Biochemist: The target is acylphosphatase from Propionibacterium sp. oral taxon 192: MGEVRGVRVLVGGRVQGVGFRWSTLHRAEALGLTGWVRNLPDGHVEVLAHGEAAVIDAFVEWLREGPRWAQVRELRVYAVPHDPGLIGFTVR

The starting minibinder is: SKARKNFIKKLKKLLKENGLEDALDDIVDLVFYADEEGVKSESELEKLLKEFFKKKGIKVSDKTIKKITKADYEFYKKLKEEKKNQ

Computed backbone of the complex, before any changes:
């Protein structure tokens, strides 16, 4: 029963069309997180994730690096309230 | 890189010609994710693409899938040439 934390992360840089969403999905699934990832029209990737606080912190640090083809130049993290409608982790 | 830009442009044209332009972003992400995870064989990539299309309810011919994997192979070939010349 660890503390649950929610975050909304905006990832900027060369982050679309580089496998970011699929890498994020598989990483989040491996970590047991719920939420989703999507491409925004302005070029950012948006991630919503809920899970155990220490796991969320590690996940955010992974997002800061990103997959091989990504160049993450901006990472903005916002705390978000609990969303009971989140089941599993999905690519939107 | 120039090879990446050309690959995405070629892939976009291929998908548009086959009525699949709406899936472009997802397929591009999937192809680059597969590269990141070391998926090297055309048959492995074909399986991932078929699974994706099935999950989305999109009917696609084996011929179209093979065109996508061929474009990915040509991308890899050009990428290796770019690294060799740098």
């Amino acid at each position: 029963m660890g503390e649950v934390r929610g975050v909304r992360v905006l990832v900027g840089g060369r982050v679309q069309g580089v496998g970011f969403r699929w890498s994020t999905l598989h990483r989040a699934e491996a970590l047991g997180l719920t939420g989703w990832v999507r491409n925004l029209p302005d070029g950012h990737v948006e991630v919503l994730a809920h899970g155990e606080a220490a796991v969320i912190d590690a996940f955010v640090e992974w997002l800061r690096e990103g997959p091989r083809w990504a160049q993450v130049r901006e990472l903005r993290v916002y705390a978000v309230p609990h969303d009971p409608g989140l089941i599993g982790f999905t690519v939107r | 890189s120039k090879a990446r830009k050309n690959f995405i442009k070629k892939l976009k044209k291929l998908l548009k010609e086959n009525g699949l332009e709406d899936a472009l972003d997802d397929i591009v992400d999937l192809v680059f994710y597969a590269d990141e995870e070391g998926v090297k064989s055309e048959s492995e990539l074909e399986k991932l693409l078929k699974e994706f299309f099935k999950k989305k309810g999109i009917k696609v011919s084996d011929k179209t899938i093979k065109k996508i994997t061929k474009a990915d192979y040509e991308f890899y070939k050009k990428l290796k040439e770019e690294k060799k010349n740098q």

Where do they meet?

Structural biologist: Mostly along the binder's second helix. It lies across the target's G17–G19 loop and the helix bearing R21, W22, S23 and H26, and reaches a loop containing R68 and W69. All structures and binding changes here are computed, not measured at the bench.

Biochemist: Taking the binder mutations round by round, each against the best design so far: is binding up, down or flat after K55R?

Structural biologist: Flat, by prediction. This third-helix lysine has no steady target contact, and arginine only grazes the target's W22. We keep the starting design.

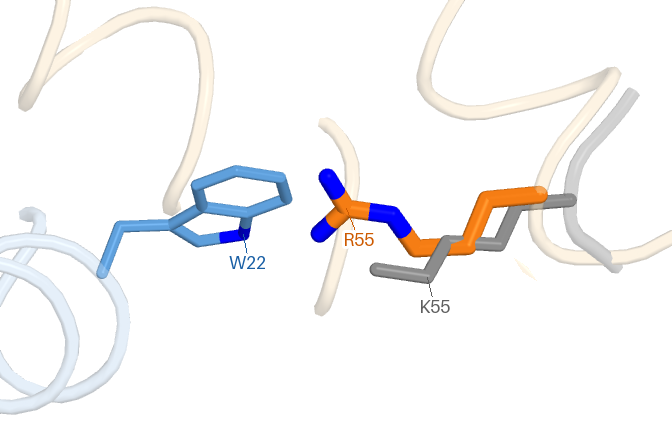
K55R near target W22, with the old side chain gray, the new one orange and target residues blue. These views use one predicted model apiece and draw its polar contacts as dashes; only those that persist from model to model count as bonds in the text.

Biochemist: What would you expect from I8Y?

Structural biologist: Roughly unchanged binding. Neither residue at this first-helix position holds a target contact. Binder Y76 gains packing on target W69, without apparent benefit.

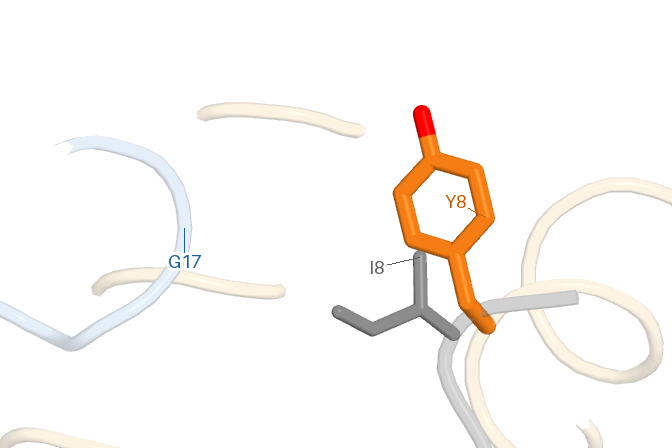
I8Y with target G17.

Biochemist: Which way does affinity move with Y33F?

Structural biologist: It is predicted to stay put. Both rings, on the second helix, rest against target W22, S23 and H26. Tyrosine's hydrogen bond to H26 disappears, so the hydroxyl seems dispensable.

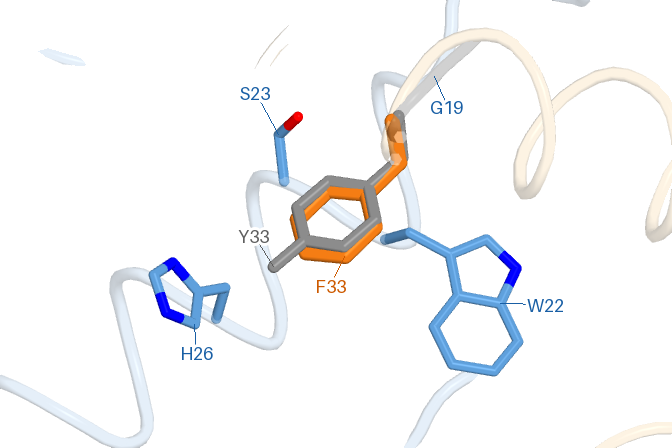
Y33F with target W22, S23 and H26.

Biochemist: Would ordering D25T/D35P give me a better binder?

Structural biologist: No, a worse one is predicted, with no reliable placement on the target. Originally, binder D25's backbone hydrogen-bonds to target R21, while binder D35 engages target R68 and W69. Proline removes a charge and could distort the second helix, but neither mutation is tested alone.

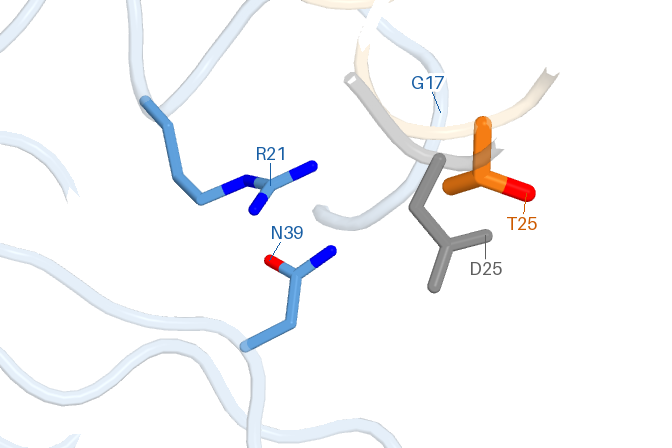
D25T with target G17, R21 and N39.

Biochemist: Verdict on L30I?

Structural biologist: Highly beneficial in the prediction, and now the best design so far. Both second-helix residues pack against target W22. Binder R4 gains packing on target W69, and binder D26 loses a backbone hydrogen bond to W22. Isoleucine's branching may fit better, though the contacts hardly explain so large a gain.

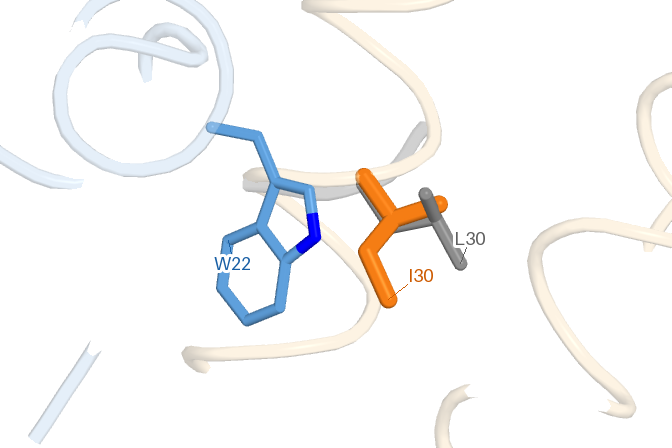
L30I with target W22.

Biochemist: Up, down or flat after F32W/L79R?

Structural biologist: Predicted binding is down. Tryptophan keeps phenylalanine's contacts with target V18 and W69, but arginine on the fourth helix loses leucine's packing on W69. That hydrophobic contact may matter, or tryptophan may be too bulky.

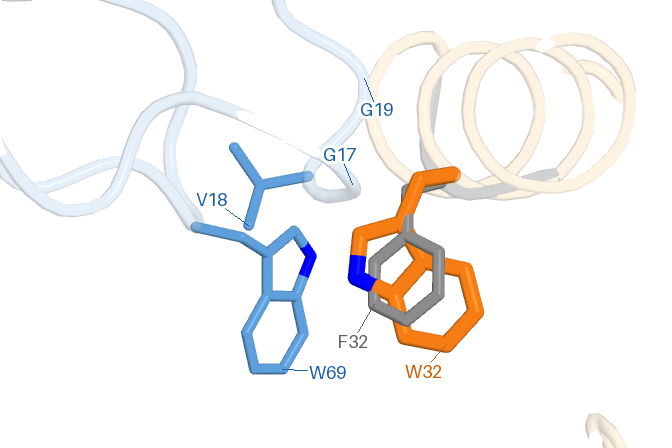
F32W with target V18 and W69.

Biochemist: What would you expect from V28D?

Structural biologist: Likely weaker binding. Valine, on the second helix, sits against target G17, whereas aspartate makes no lasting contact. Binder D29 also loses its salt bridge to target R21. A small nonpolar group probably suits this glycine surface better than a charge.

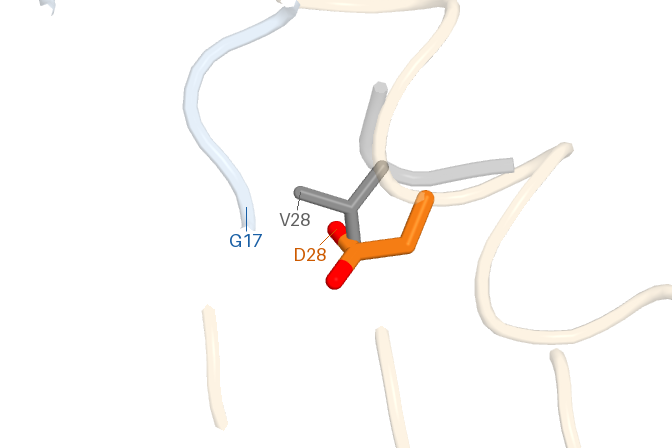
V28D with target G17.

Biochemist: Which way does affinity move with D29S/I30E?

Structural biologist: Sharply downward in the model, which finds no dependable binding position. Binder D29 normally hydrogen-bonds to the backbone of target V18 and G19 and pairs with R21. Serine is shorter and neutral, while glutamate puts charge where isoleucine meets target W22. Either could be responsible.

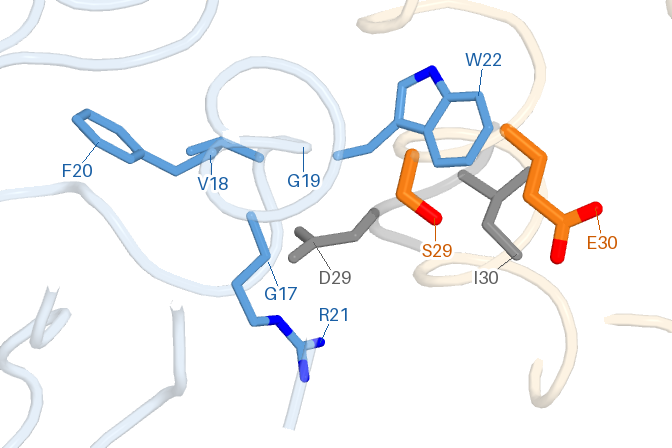
D29S/I30E with target V18, G19, R21 and W22.

Biochemist: Would ordering D29T give me a better binder?

Structural biologist: No, the prediction is far worse, again without a trustworthy pose. This isolates binder position 29. Threonine probably cannot replace a carboxylate that accepts several hydrogen bonds from the target's backbone.

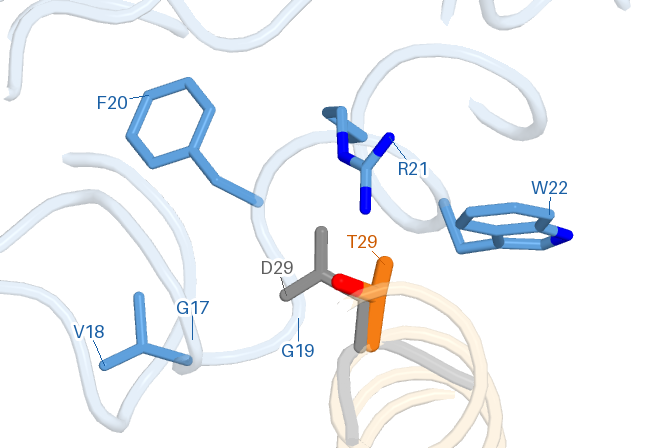
D29T, laid onto the earlier design's pose, with target G17 through W22.

Biochemist: Verdict on Y33R?

Structural biologist: Severely detrimental by prediction, leaving the binder's position uncertain. Since phenylalanine is tolerated here, target W22, S23 and H26 seem to favor an aromatic ring over a flexible, charged chain.

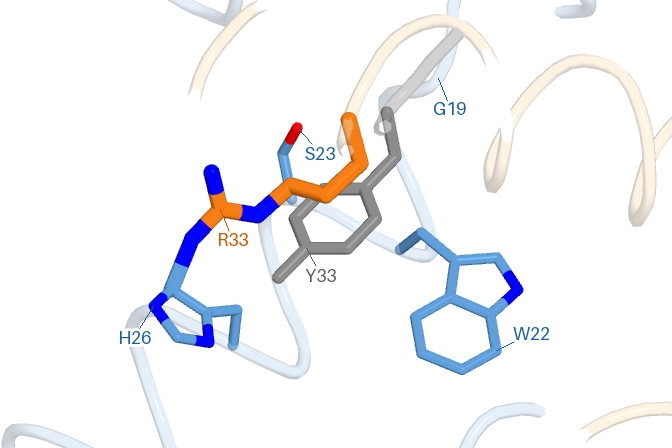
Y33R with target W22, S23 and H26.

Biochemist: Up, down or flat after F52G?

Structural biologist: Far up in the prediction, so it joins L30I in the best design so far. The third-helix phenylalanine packs on target W22, which glycine scarcely reaches. Binder K55 now lies against target L25 and forms a salt bridge with target E29. Removing bulk may let the helix settle, but those K55 contacts also appear with V28D, so they cannot be the whole explanation.

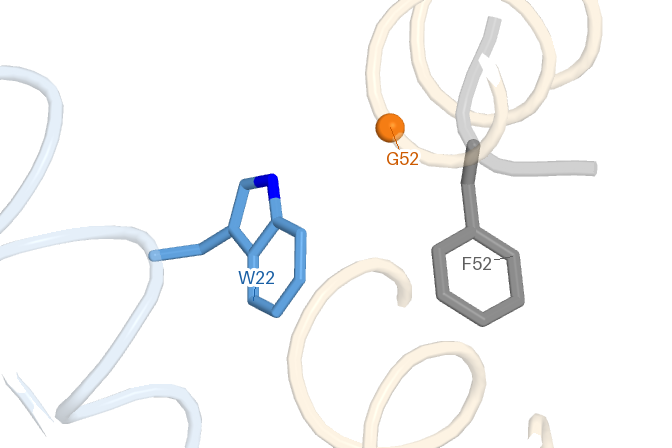
F52G with target W22.

Biochemist: What would you expect from F32I/Y33N?

Structural biologist: Probably much weaker binding. Isoleucine still touches target V18 and W69, and asparagine hydrogen-bonds to target S23 and H26. But both rings are gone, as are the bonds from binder D29 to target V18 and binder D35 to target W69. The new polar contacts apparently cannot compensate.

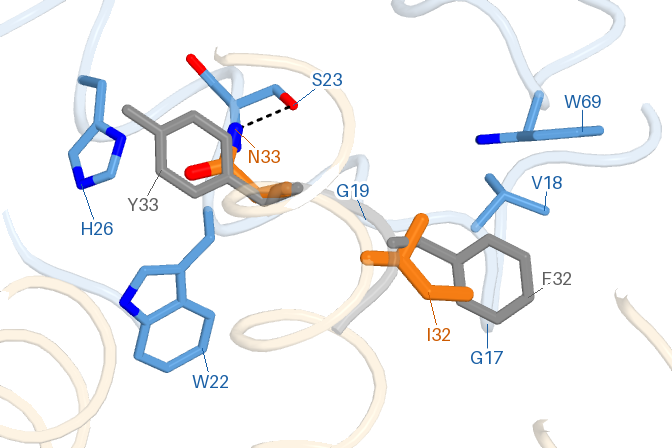
F32I/Y33N with target V18, S23, H26 and W69.

Biochemist: Which way does affinity move with R4H?

Structural biologist: Steeply downward, as modelled. Arginine reaches from the first helix to hydrogen-bond with the backbone of target G17. The shorter histidine only brushes target W69, and the same D29 and D35 bonds vanish.

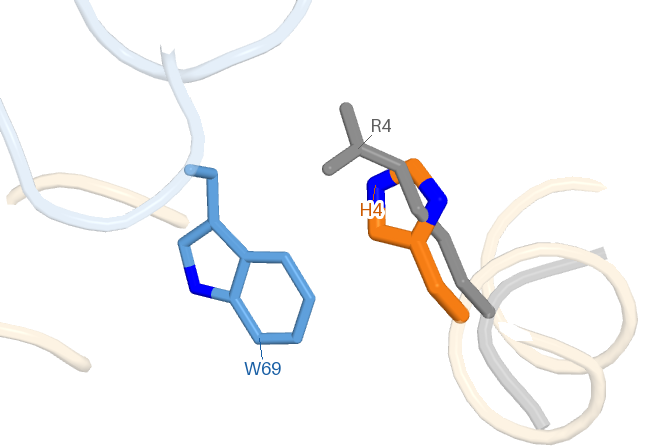
R4H with target W69, the old binder laid onto the new pose.

Biochemist: Would ordering Y33G/K83I give me a better binder?

Structural biologist: No, expect a far worse one. Glycine all but abandons tyrosine's patch on the target. Isoleucine on the fourth helix gives up most of lysine's packing on target R68 and W69, although it removes a positive charge beside R68. Either loss could contribute.

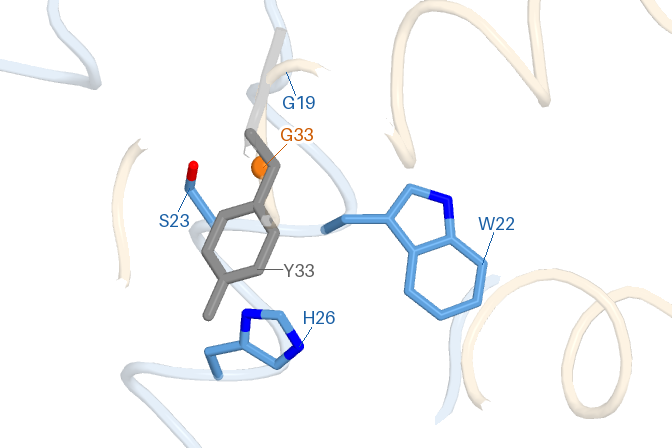
Y33G with target W22, S23 and H26.

Biochemist: Verdict on R4F?

Structural biologist: Strongly detrimental, the model predicts. Phenylalanine packs on target W69 but cannot hydrogen-bond to target G17. Taken with histidine's result, this suggests arginine's long polar reach matters more than a ring.

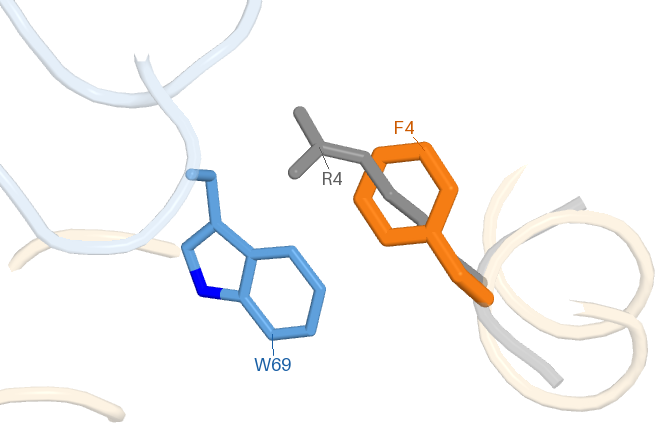
R4F with target W69, the old binder laid onto the new pose.

Biochemist: Up, down or flat after K55I/K83Q?

Structural biologist: Predicted binding is far down. Isoleucine keeps the contact with target L25 but loses the salt bridge to target E29. Glutamine barely reaches target R68, and binder D35 lets go of target W69. Either lysine, or both, may matter.

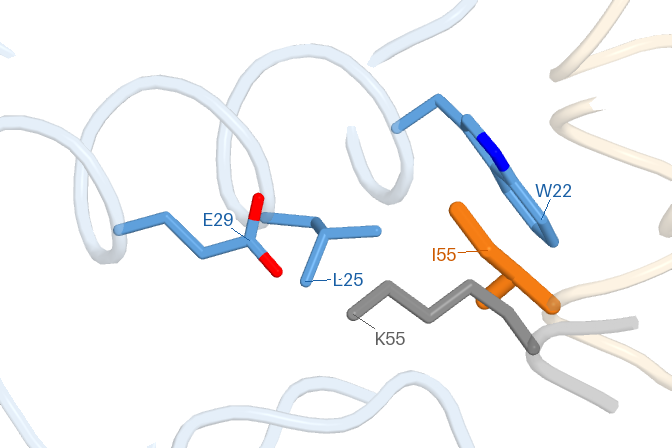
K55I with target W22, L25 and E29.

Biochemist: What would you expect from F32Y/E37I?

Structural biologist: Probably stronger binding, and both mutations enter the best design so far. Tyrosine retains the packing on target V18 and W69, while second-helix position 37 has no steady contact before or after. Binder D29 trades its target V18 bond and R21 salt bridge for backbone hydrogen bonds to target F20, R21 and W22. That seating may help, but neither mutation can take sole credit.

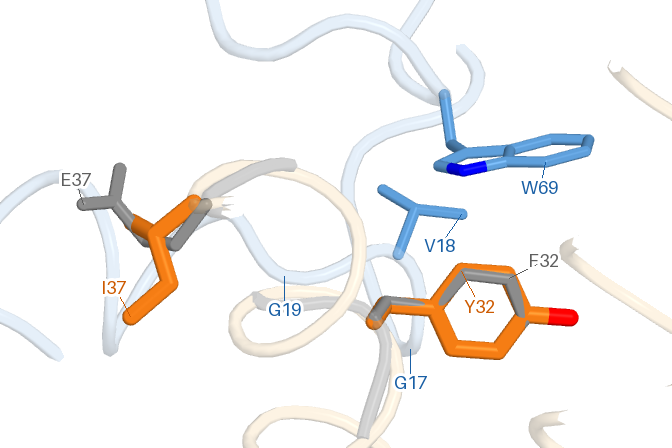
F32Y/E37I with target V18 and W69.

Biochemist: Which way does affinity move with D29N/Y33E?

Structural biologist: Far downward by prediction, with no convincing complex. Asparagine removes the charge facing the target's G19–W22 backbone, and glutamate replaces the ring against W22, S23 and H26. Both positions have already looked sensitive, and their effects cannot be separated here.

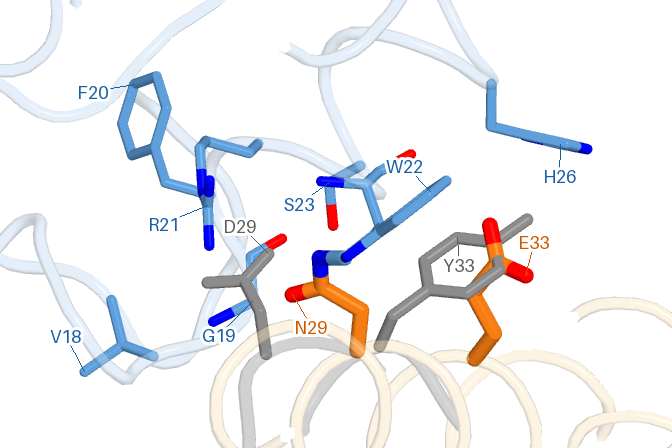
D29N/Y33E with target G19 through S23 and H26.

Biochemist: Which design is best overall?

Structural biologist: L30I/F32Y/E37I/F52G, predicted to bind far better than the start, with a confidently modelled interface: SKARKNFIKKLKKLLKENGLEDALDDIVDIVYYADEIGVKSESELEKLLKEGFKKKGIKVSDKTIKKITKADYEFYKKLKEEKKNQ

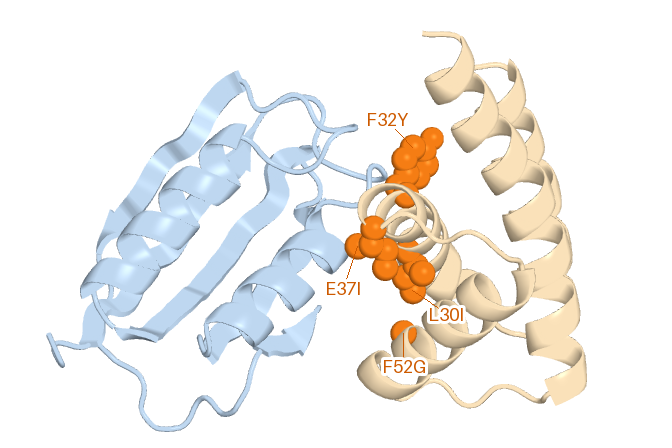
The final complex, with the target pale blue, the binder pale orange and side chains that differ from the start as orange spheres.

Biochemist: So what does this target want from a binder?

Structural biologist: The predictions favor aspartate at binder position 29, facing the target's G19–W22 backbone much as a phosphate might. Target G17 takes a hydrogen bond from binder R4 and nonpolar contact from binder V28. Around target W22, they favor isoleucine at 30, an aromatic ring at 33, and glycine over phenylalanine at 52.

Target W69 is met by the binder's Y32, D35 and L79, and target R68 by D35 and K83. Binder K55 pairs with target E29. These look worth keeping, though the evidence comes mostly from paired mutations.

The predictions argue against putting charge at binder positions 28 or 33, swapping R4 for a ring, or giving up the carboxylate at 29.